The surface this binder covers is a patch of helix, strand and loop on an alanine acetyltransferase from Gluconobacter wancherniae, where aromatic and aliphatic side chains mix with serines and acidic groups. The binder is a nanobody, and both chains are numbered sequentially, not by an antibody scheme. All structures and outcomes here are computed rather than measured, so real binding may differ.

Target sequence: MTLHDIRVSRLGSGCEALLAAMHAEAFEAGEVWDEASFGSLLSIRGTEAIVAMVEGQPAGFLLLRTIADESEILTLAVRPNVRRLGIGACLVRESMKDYSVFLEVSVLNKGALRLYKRCGFSEVGCRSSYYADGSDALVLLFKP

Starting nanobody: EVQLVESGGGLVQAGGSLRLSCVASGITFISDLMAWYRQPPGNERDWVATILGDSTKYADSVKGRFTVSRDNAKNTLYLQMNSLEPEDTATYYCWDLFRRIWGQGTLVTVSS

Computed backbone of the complex, before any changes:
């Protein structure tokens, strides 16, 4: 049921307003990336958005930057009204198809940590007091 | 704790120049992606410029007049502002997108 109902597309420039809107729904106001931020990110070589659609409606996205044979998940956002449909896992698994993938995530974000570990990521590092709220960032890695 | 501190603001006459600095403390180096925003009196915060590595991007209202740069050895982001106009009057903020940290701001006032 769940994963068969989710369609993903890889998008570049042109989707900034959509990404900013979904990011604003998923994050605290002081942590939201605006349209200009996504414009800057999507103009950089190797950066693309993986957008999940459910019944023709945007449900979430993952921003991915790939250089050479290594990818980085820059952010993951799932709209609150559709969170329990497996959209996060679908987006993450799509990012893992070709290369090693790494990411940074707050130690306080228990939901995201559980998601990444279920998808096969391992903790390989930590950046102390990385975020504005003083929380550490864990560095996670997937090797295919 | 990580802090961003802006400096270099002040009063300047139209047509003049200022250089703003944003110094990061509590970290070894500033993030590869940094931005400048400004908030005119009584208005919303507006994007001004972004730098990522060697790539830069500017709002249309400041293109050709403002230049963003960085000095990684000094952990400092710069905004060079030339040909200033009264409309550039605002509090200027630096923004570390990945760490999600705003600076406290520095006021620029451009008089006629």
């Amino acid at each position: 049921m769940t994963l068969h109902d989710i369609r993903v597309s890889r998008l570049g420039s042109g989707c900034e307003a959509l990404l900013a809107a979904m990011h604003a729904e998923a994050f605290e106001a002081g942590e939201v990336w605006d349209e200009a931020s996504f414009g800057s990110l999507l103009s950089i070589r190797g950066t693309e958005a993986i957008v999940a659609m459910v019944e023709g409606q945007p449900a979430g996205f993952l921003l991915l930057r790939t250089i050479a044979d290594e990818s980085e998940i820059l952010t993951l956002a799932v709209r609150p009204n559709v969170r329990r449909l497996g959209i996060g896992a679908c987006l993450v698994r799509e990012s893992m198809k070709d290369y090693s993938v790494f990411l940074e995530v707050s130690v306080l974000n228990k939901g995201a940590l559980r998601l990444y570990k279920r998808c096969g990521f391992s903790e390989v590092g930590c950046r102390s007091s990385y975020y504005a709220d003083g929380s550490d960032a864990l560095v996670l890695l997937f090797k295919p | 704790e990580v802090q961003l501190v802006e400096s270099g603001g002040g009063l300047v006459q139209a047509g003049g120049s200022l250089r703003l600095s944003c110094v990061a403390s509590g970290i070894t180096f500033i993030s590869d992606l940094m931005a400048w925003y400004r908030q005119p009196p009584g208005n919303e915060r507006d994007w001004v410029a972004t730098i990522l590595g060697d790539s830069t991007k500017y709002a249309d209202s400041v293109k050709g007049r403002f230049t963003v740069s960085r000095d990684n050895a000094k952990n400092t982001l710069y905004l060079q502002m030339n040909s200033l106009e009264p409309e550039d009057t605002a509090t200027y903020y630096c923004w570390d997108l990945f760490r999600r940290i705003w600076g406290q701001g520095t006021l620029v006032t451009v008089s006629s």

## Position 95

The starting design is the current lead, and this variant swaps W to S at position 95 in CDR3. The tryptophan only grazes the target's G30, V32, W33 and S37. What is the predicted effect on binding?

Negative. The model finds no convincing placement for the variant. Light as its contacts are, the large ring may support the CDR3 loop in a way that serine cannot.

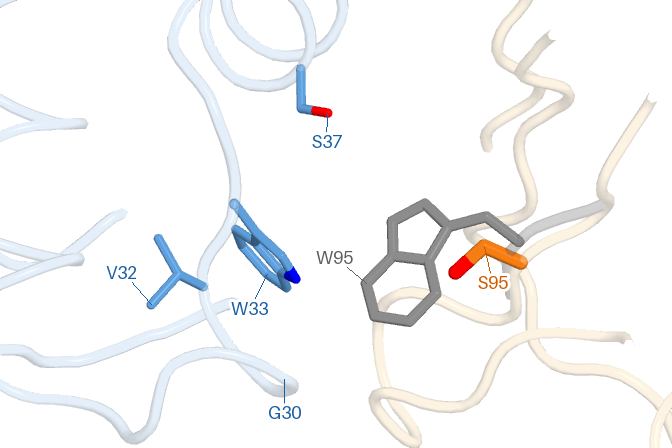
W to S at position 95 beside target G30, V32, W33 and S37, with the old side chain gray, the new one orange and target residues blue. These views use one predicted model apiece and draw its polar contacts as dashes; the text goes by what most predictions agree on, which may be fewer bonds.

## Position 99

Take R to I at position 99 in CDR3. The arginine lies against target Y130 and shares a backbone hydrogen bond with target A132. Which way is affinity expected to move?

Downward. No reliable binding arrangement emerges. Short, branched isoleucine may suit the face of Y130 less well than a long, flexible chain does.

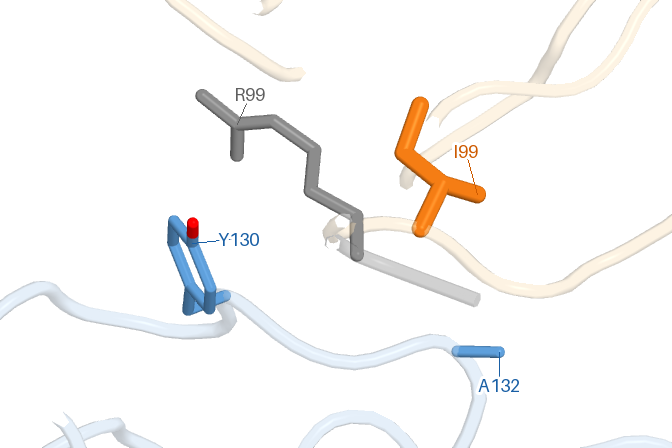
R to I at position 99, overlaid on the earlier design's pose, with target Y130 and A132.

## Positions 32 and 101

This variant combines D to P at position 32 in CDR1 with I to Y at position 101 in CDR3. The aspartate makes no lasting target contact, while the isoleucine rests on target A132. Does the pair bring stronger predicted binding?

Yes, and both swaps enter the current lead. Y101 touches target Y131 and A132 and hydrogen-bonds to the A132 backbone, while P32 still has no steady partner. Elsewhere, binder W47, L52 and S55 gain contacts with target S40, R65 and I44 respectively, and binder L97 loses target S37. Tyrosine may add grip and proline may stiffen CDR1, but their shares cannot be separated.

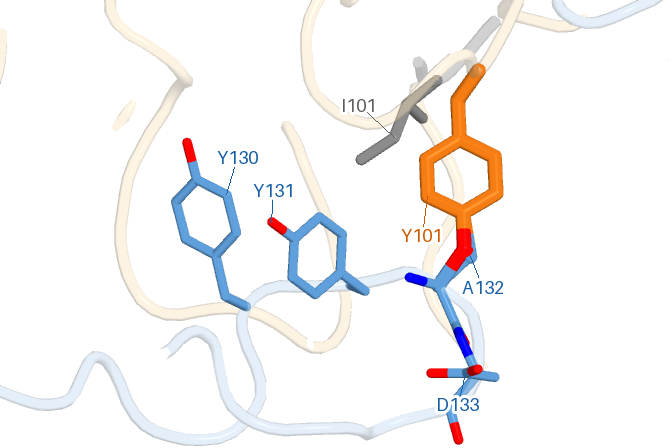
I to Y at position 101, with target Y130, Y131, A132 and D133.

## Positions 31, 55 and 100

Consider S to A at position 31 in CDR1, S to T at position 55 in CDR2 and R to I at position 100 in CDR3. S31 brushes target Y130, S55 touches target I44 and hydrogen-bonds to R65, and R100 lies against target F27 and E31. Do these swaps compromise predicted binding?

Yes, severely, and the variant cannot be placed with confidence. Isoleucine removes a positive charge beside acidic E31, a plausible cost, though either of the other swaps could contribute.

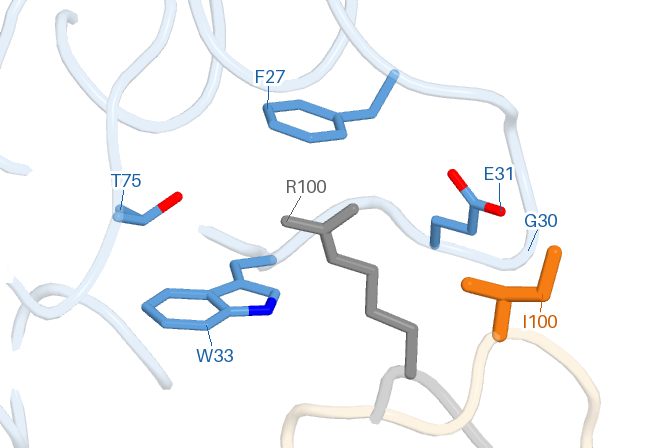
R to I at position 100, overlaid on the earlier design's pose, with target F27, G30, E31, W33 and T75.

## Position 99 again

Now take R to K at position 99. In the current lead, the arginine rests on target Y130 and hydrogen-bonds to its backbone. Is predicted binding left intact?

No, it is badly impaired, and the complex becomes uncertain. Lysine keeps the charge but lacks arginine's flat, hydrogen-bonding guanidinium group, which may matter with this particular set of neighboring residues.

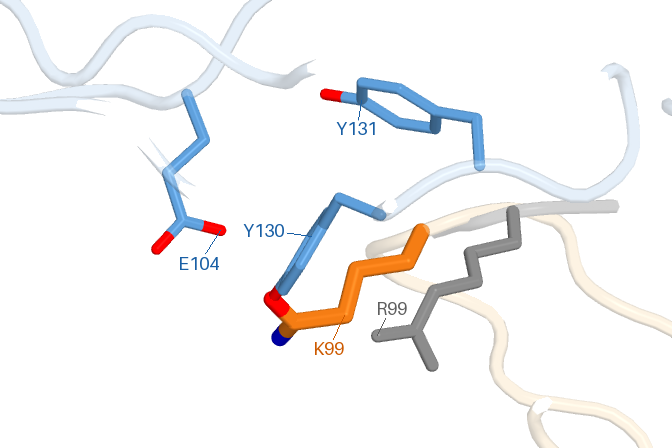
R to K at position 99, with target E104, Y130 and Y131.

## Position 57

The reverse exchange is K to R at position 57 in CDR2. The lysine lies along target S43 and I44 and hydrogen-bonds to the S43 backbone. Is it fair to say this variant should outbind the current lead?

No, it is predicted to underperform, and it has no dependable position on the target. Arginine's broader tip may fit poorly where lysine meets the backbone.

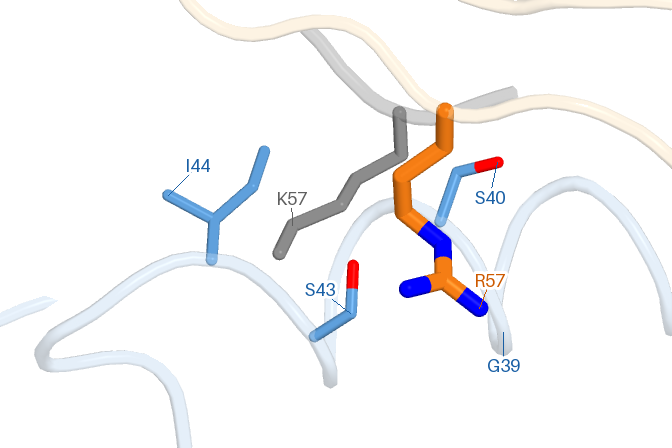
K to R at position 57, with target G39, S40, S43 and I44.

## Positions 29, 97 and 99

Here F to S at position 29 in CDR1 joins two CDR3 swaps, L to F at position 97 and R to K at position 99. F29 touches target R127 and Y130, L97 leans on target W33 with a backbone hydrogen bond, and R99 holds target Y130. What is the expected effect on binding?

Negative. S29 has no steady contact, F97 touches target W33 and S37 without the hydrogen bond, and K99 rests on Y130 without bonding to it. Binder S31 gains a hydrogen bond to Y130, but binder T50 and Y101 stop packing against target S40 and Y131 respectively. The rigid ring at 97 may displace the loop's backbone, although no single swap can be blamed.

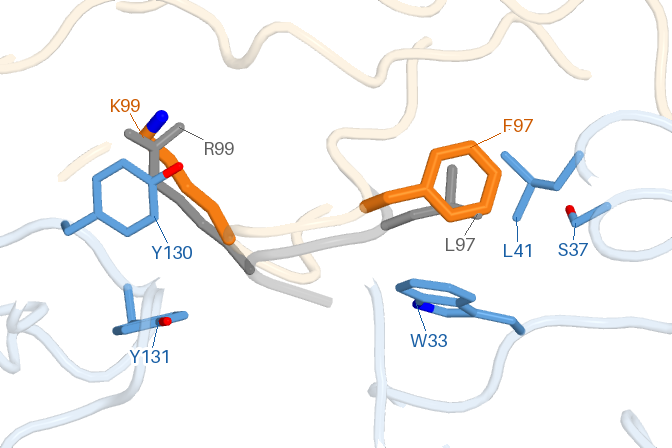
L to F at position 97 and R to K at position 99, with target W33, S37, L41, Y130 and Y131.

## Positions 30, 57 and 97

This variant carries I to L at position 30 in CDR1, K to R at position 57 and L to F at position 97. I30 has no regular target partner, K57 holds target S43 and I44, and L97 holds target W33. In which direction does predicted affinity shift?

Sharply downward, with no trustworthy model of the complex. The swap at 57 is already unfavorable alone, and the other two may add to the cost.

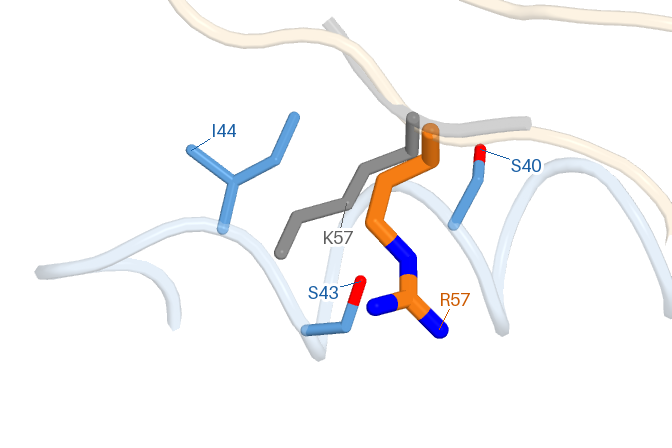
K to R at position 57, with target S40, S43 and I44.

## Positions 95 and 98

Two CDR3 aromatics change together: W to D at position 95 and F to L at position 98. W95 skims the target from G30 to W33, and F98 sits against target W33 and L74. Is stronger binding expected?

No, predicted binding weakens greatly, and no clear placement survives. Aspartate puts a negative charge near target E31, while leucine offers W33 no aromatic face. Either could hurt, and the loss is consistent with the earlier result for serine at 95.

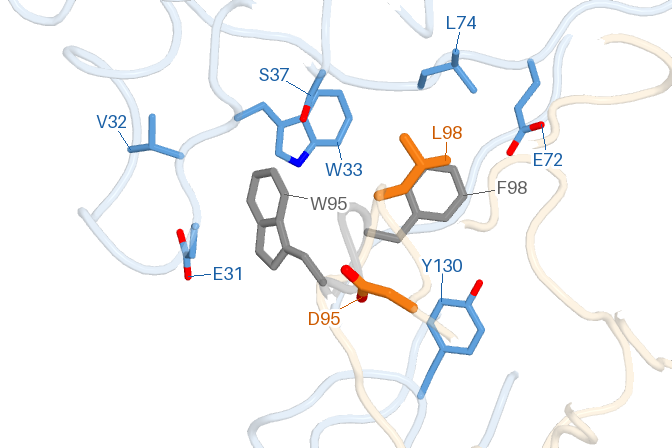
W to D at position 95 and F to L at position 98, with target E31, V32, W33, S37, E72, L74 and Y130.

## Position 30

Now I to L at position 30 comes alone. The isoleucine makes no consistent contact with the target. Does the swap compromise binding in the model?

Yes, heavily, leaving the binder's position unresolved. Contacts do not explain this. Isoleucine's branching close to the backbone may help shape CDR1.

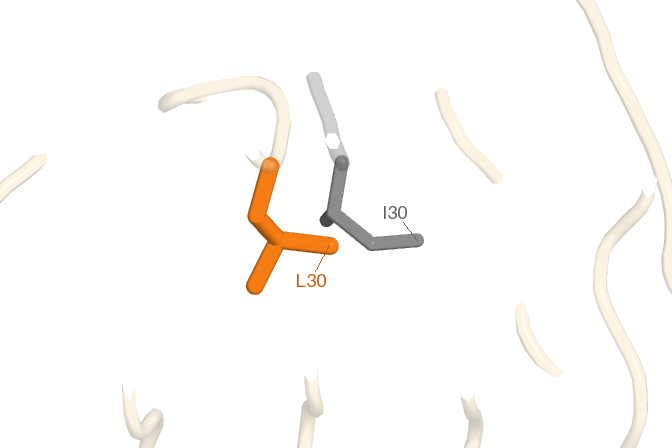
I to L at position 30, with no target residue near enough to draw.

## Position 33

Consider L to F at position 33 in CDR1. The leucine nestles against the target's W33 and L41. Should binding stay intact?

No, the prediction is that it suffers, and the model settles on no firm arrangement. Both side chains are hydrophobic, so the likely problem is the size and stiffness of the ring.

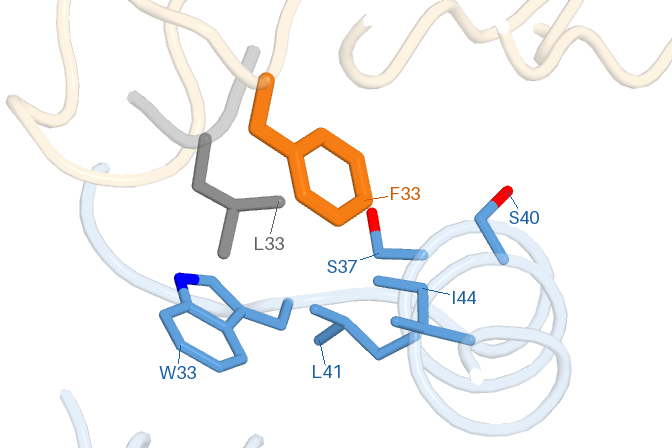
L to F at binder position 33, with target W33, S37, S40, L41 and I44.

## Positions 29, 99 and 100

This variant has F to D at position 29, R to K at position 99 and R to H at position 100. F29 touches target R127 and Y130, R99 holds target Y130, and R100 lies against target F27 and E31. Can we say it outperforms the current lead in predicted binding?

We can, and all three swaps are carried forward. D29 has no steady partner, H100 touches only target E31, and K99 rests on Y130 while forming a backbone hydrogen bond with target A132. The contacts do not readily explain the gain. Since lysine at 99 does badly alone, its effect seems to depend on the swaps that accompany it.

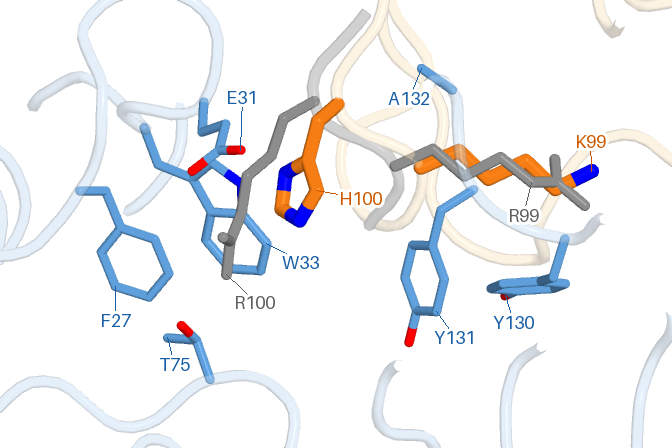
R to K at position 99 and R to H at position 100, with target F27, E31, W33, T75, Y130, Y131 and A132.

## Positions 28, 50 and 98

Take T to P at position 28 in CDR1, T to E at position 50 in CDR2 and F to Y at position 98. T28 touches target Y130, T50 packs against and hydrogen-bonds to target S40, and F98 meets target W33 and L74. What verdict describes the modelled effect on binding?

Negative, and strongly so, with no credible complex. Proline may bend CDR1, glutamate may be too long beside S40, and tyrosine brings a hydroxyl to a hydrophobic contact. Any of these could be responsible.

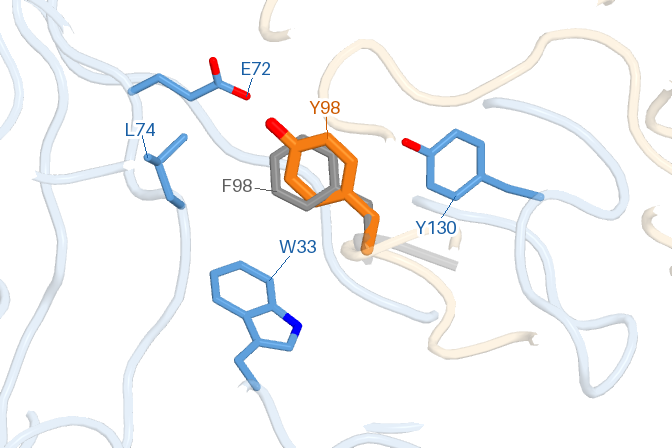
F to Y at position 98, overlaid on the earlier design's pose, with target W33, E72, L74 and Y130.

## Positions 31 and 98

Here S to N at position 31 accompanies F to S at position 98. S31 is in faint contact with target Y130, whereas F98 presses on target W33 and L74. Which way should affinity go?

Steeply downward in the prediction, and the docking is uncertain. Serine probably leaves a gap where the ring sits, though asparagine may share the blame.

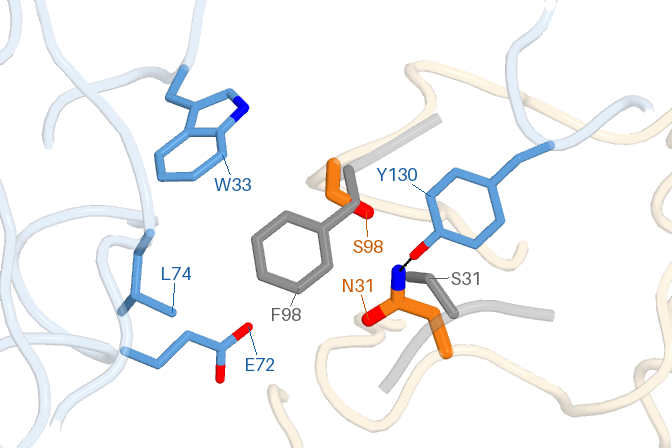
S to N at position 31 and F to S at position 98, with target W33, E72, L74 and Y130.

## Position 97

Consider L to M at position 97. The leucine leans on target W33 and makes a backbone hydrogen bond with it. Does this swap yield stronger computed binding than the current lead?

Yes, much stronger, and it is kept. M97 retains both interactions, so new contacts do not account for the gain. Methionine's flexible, unbranched chain and polarizable sulfur may fit the tryptophan ring more closely.

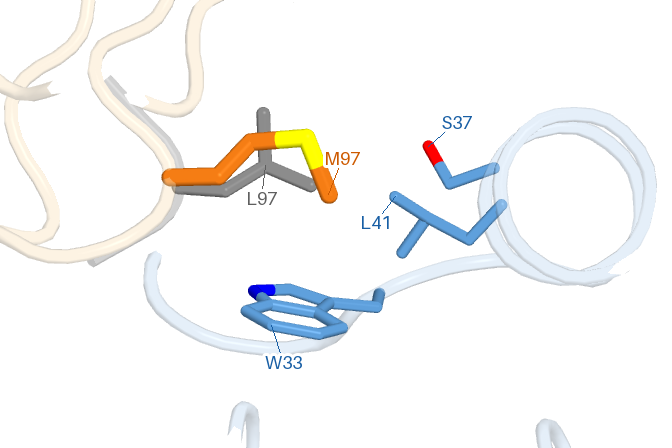
L to M at position 97, with target W33, S37 and L41.

## What this target wants

The best design overall carries D29, P32, M97, K99, H100 and Y101. It is predicted to bind far better than the starting nanobody, with a confidently modelled interface.

Final sequence: EVQLVESGGGLVQAGGSLRLSCVASGITDISPLMAWYRQPPGNERDWVATILGDSTKYADSVKGRFTVSRDNAKNTLYLQMNSLEPEDTATYYCWDMFKHYWGQGTLVTVSS

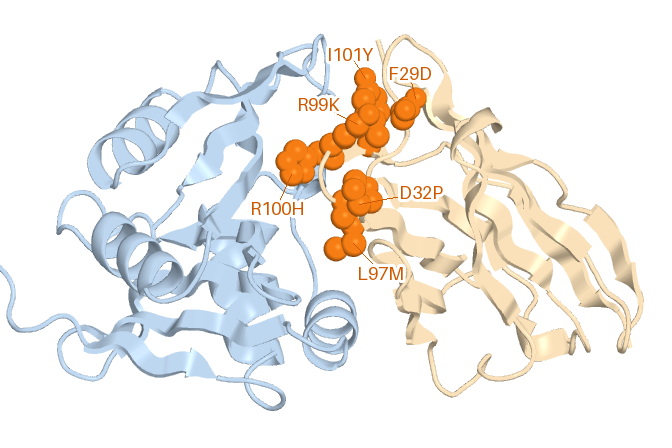
The whole final complex, with the target pale blue, the binder pale orange and side chains that differ from the start as orange spheres.

The predictions favor a hydrophobic cluster around target W33, built from binder L33, W95, M97 and F98. Methionine at 97 is the one gain traced to a single swap. Every variant that replaces F98 fares badly, although each also carries other swaps.

Along the target's helical stretch, the favored design keeps hydrogen-bonding side chains: binder Y37 to target D34 and S37, T50 to S40, and K57 to the S43 backbone. Binder W47, L52 and S55 add packing nearby. On the loop holding target Y130 and A132, the models favor a long basic residue at binder position 99 and tyrosine at 101, with histidine at 100 beside target E31. That tyrosine and histidine are supported only in combination with other swaps, as are D29 and P32.

The predictions argue against small polar residues at 95, phenylalanine at 33, arginine at 57, leucine at 30, and isoleucine or a lone change to lysine at 99. On this surface, even a conservative swap or one away from the contacts can carry a large predicted cost.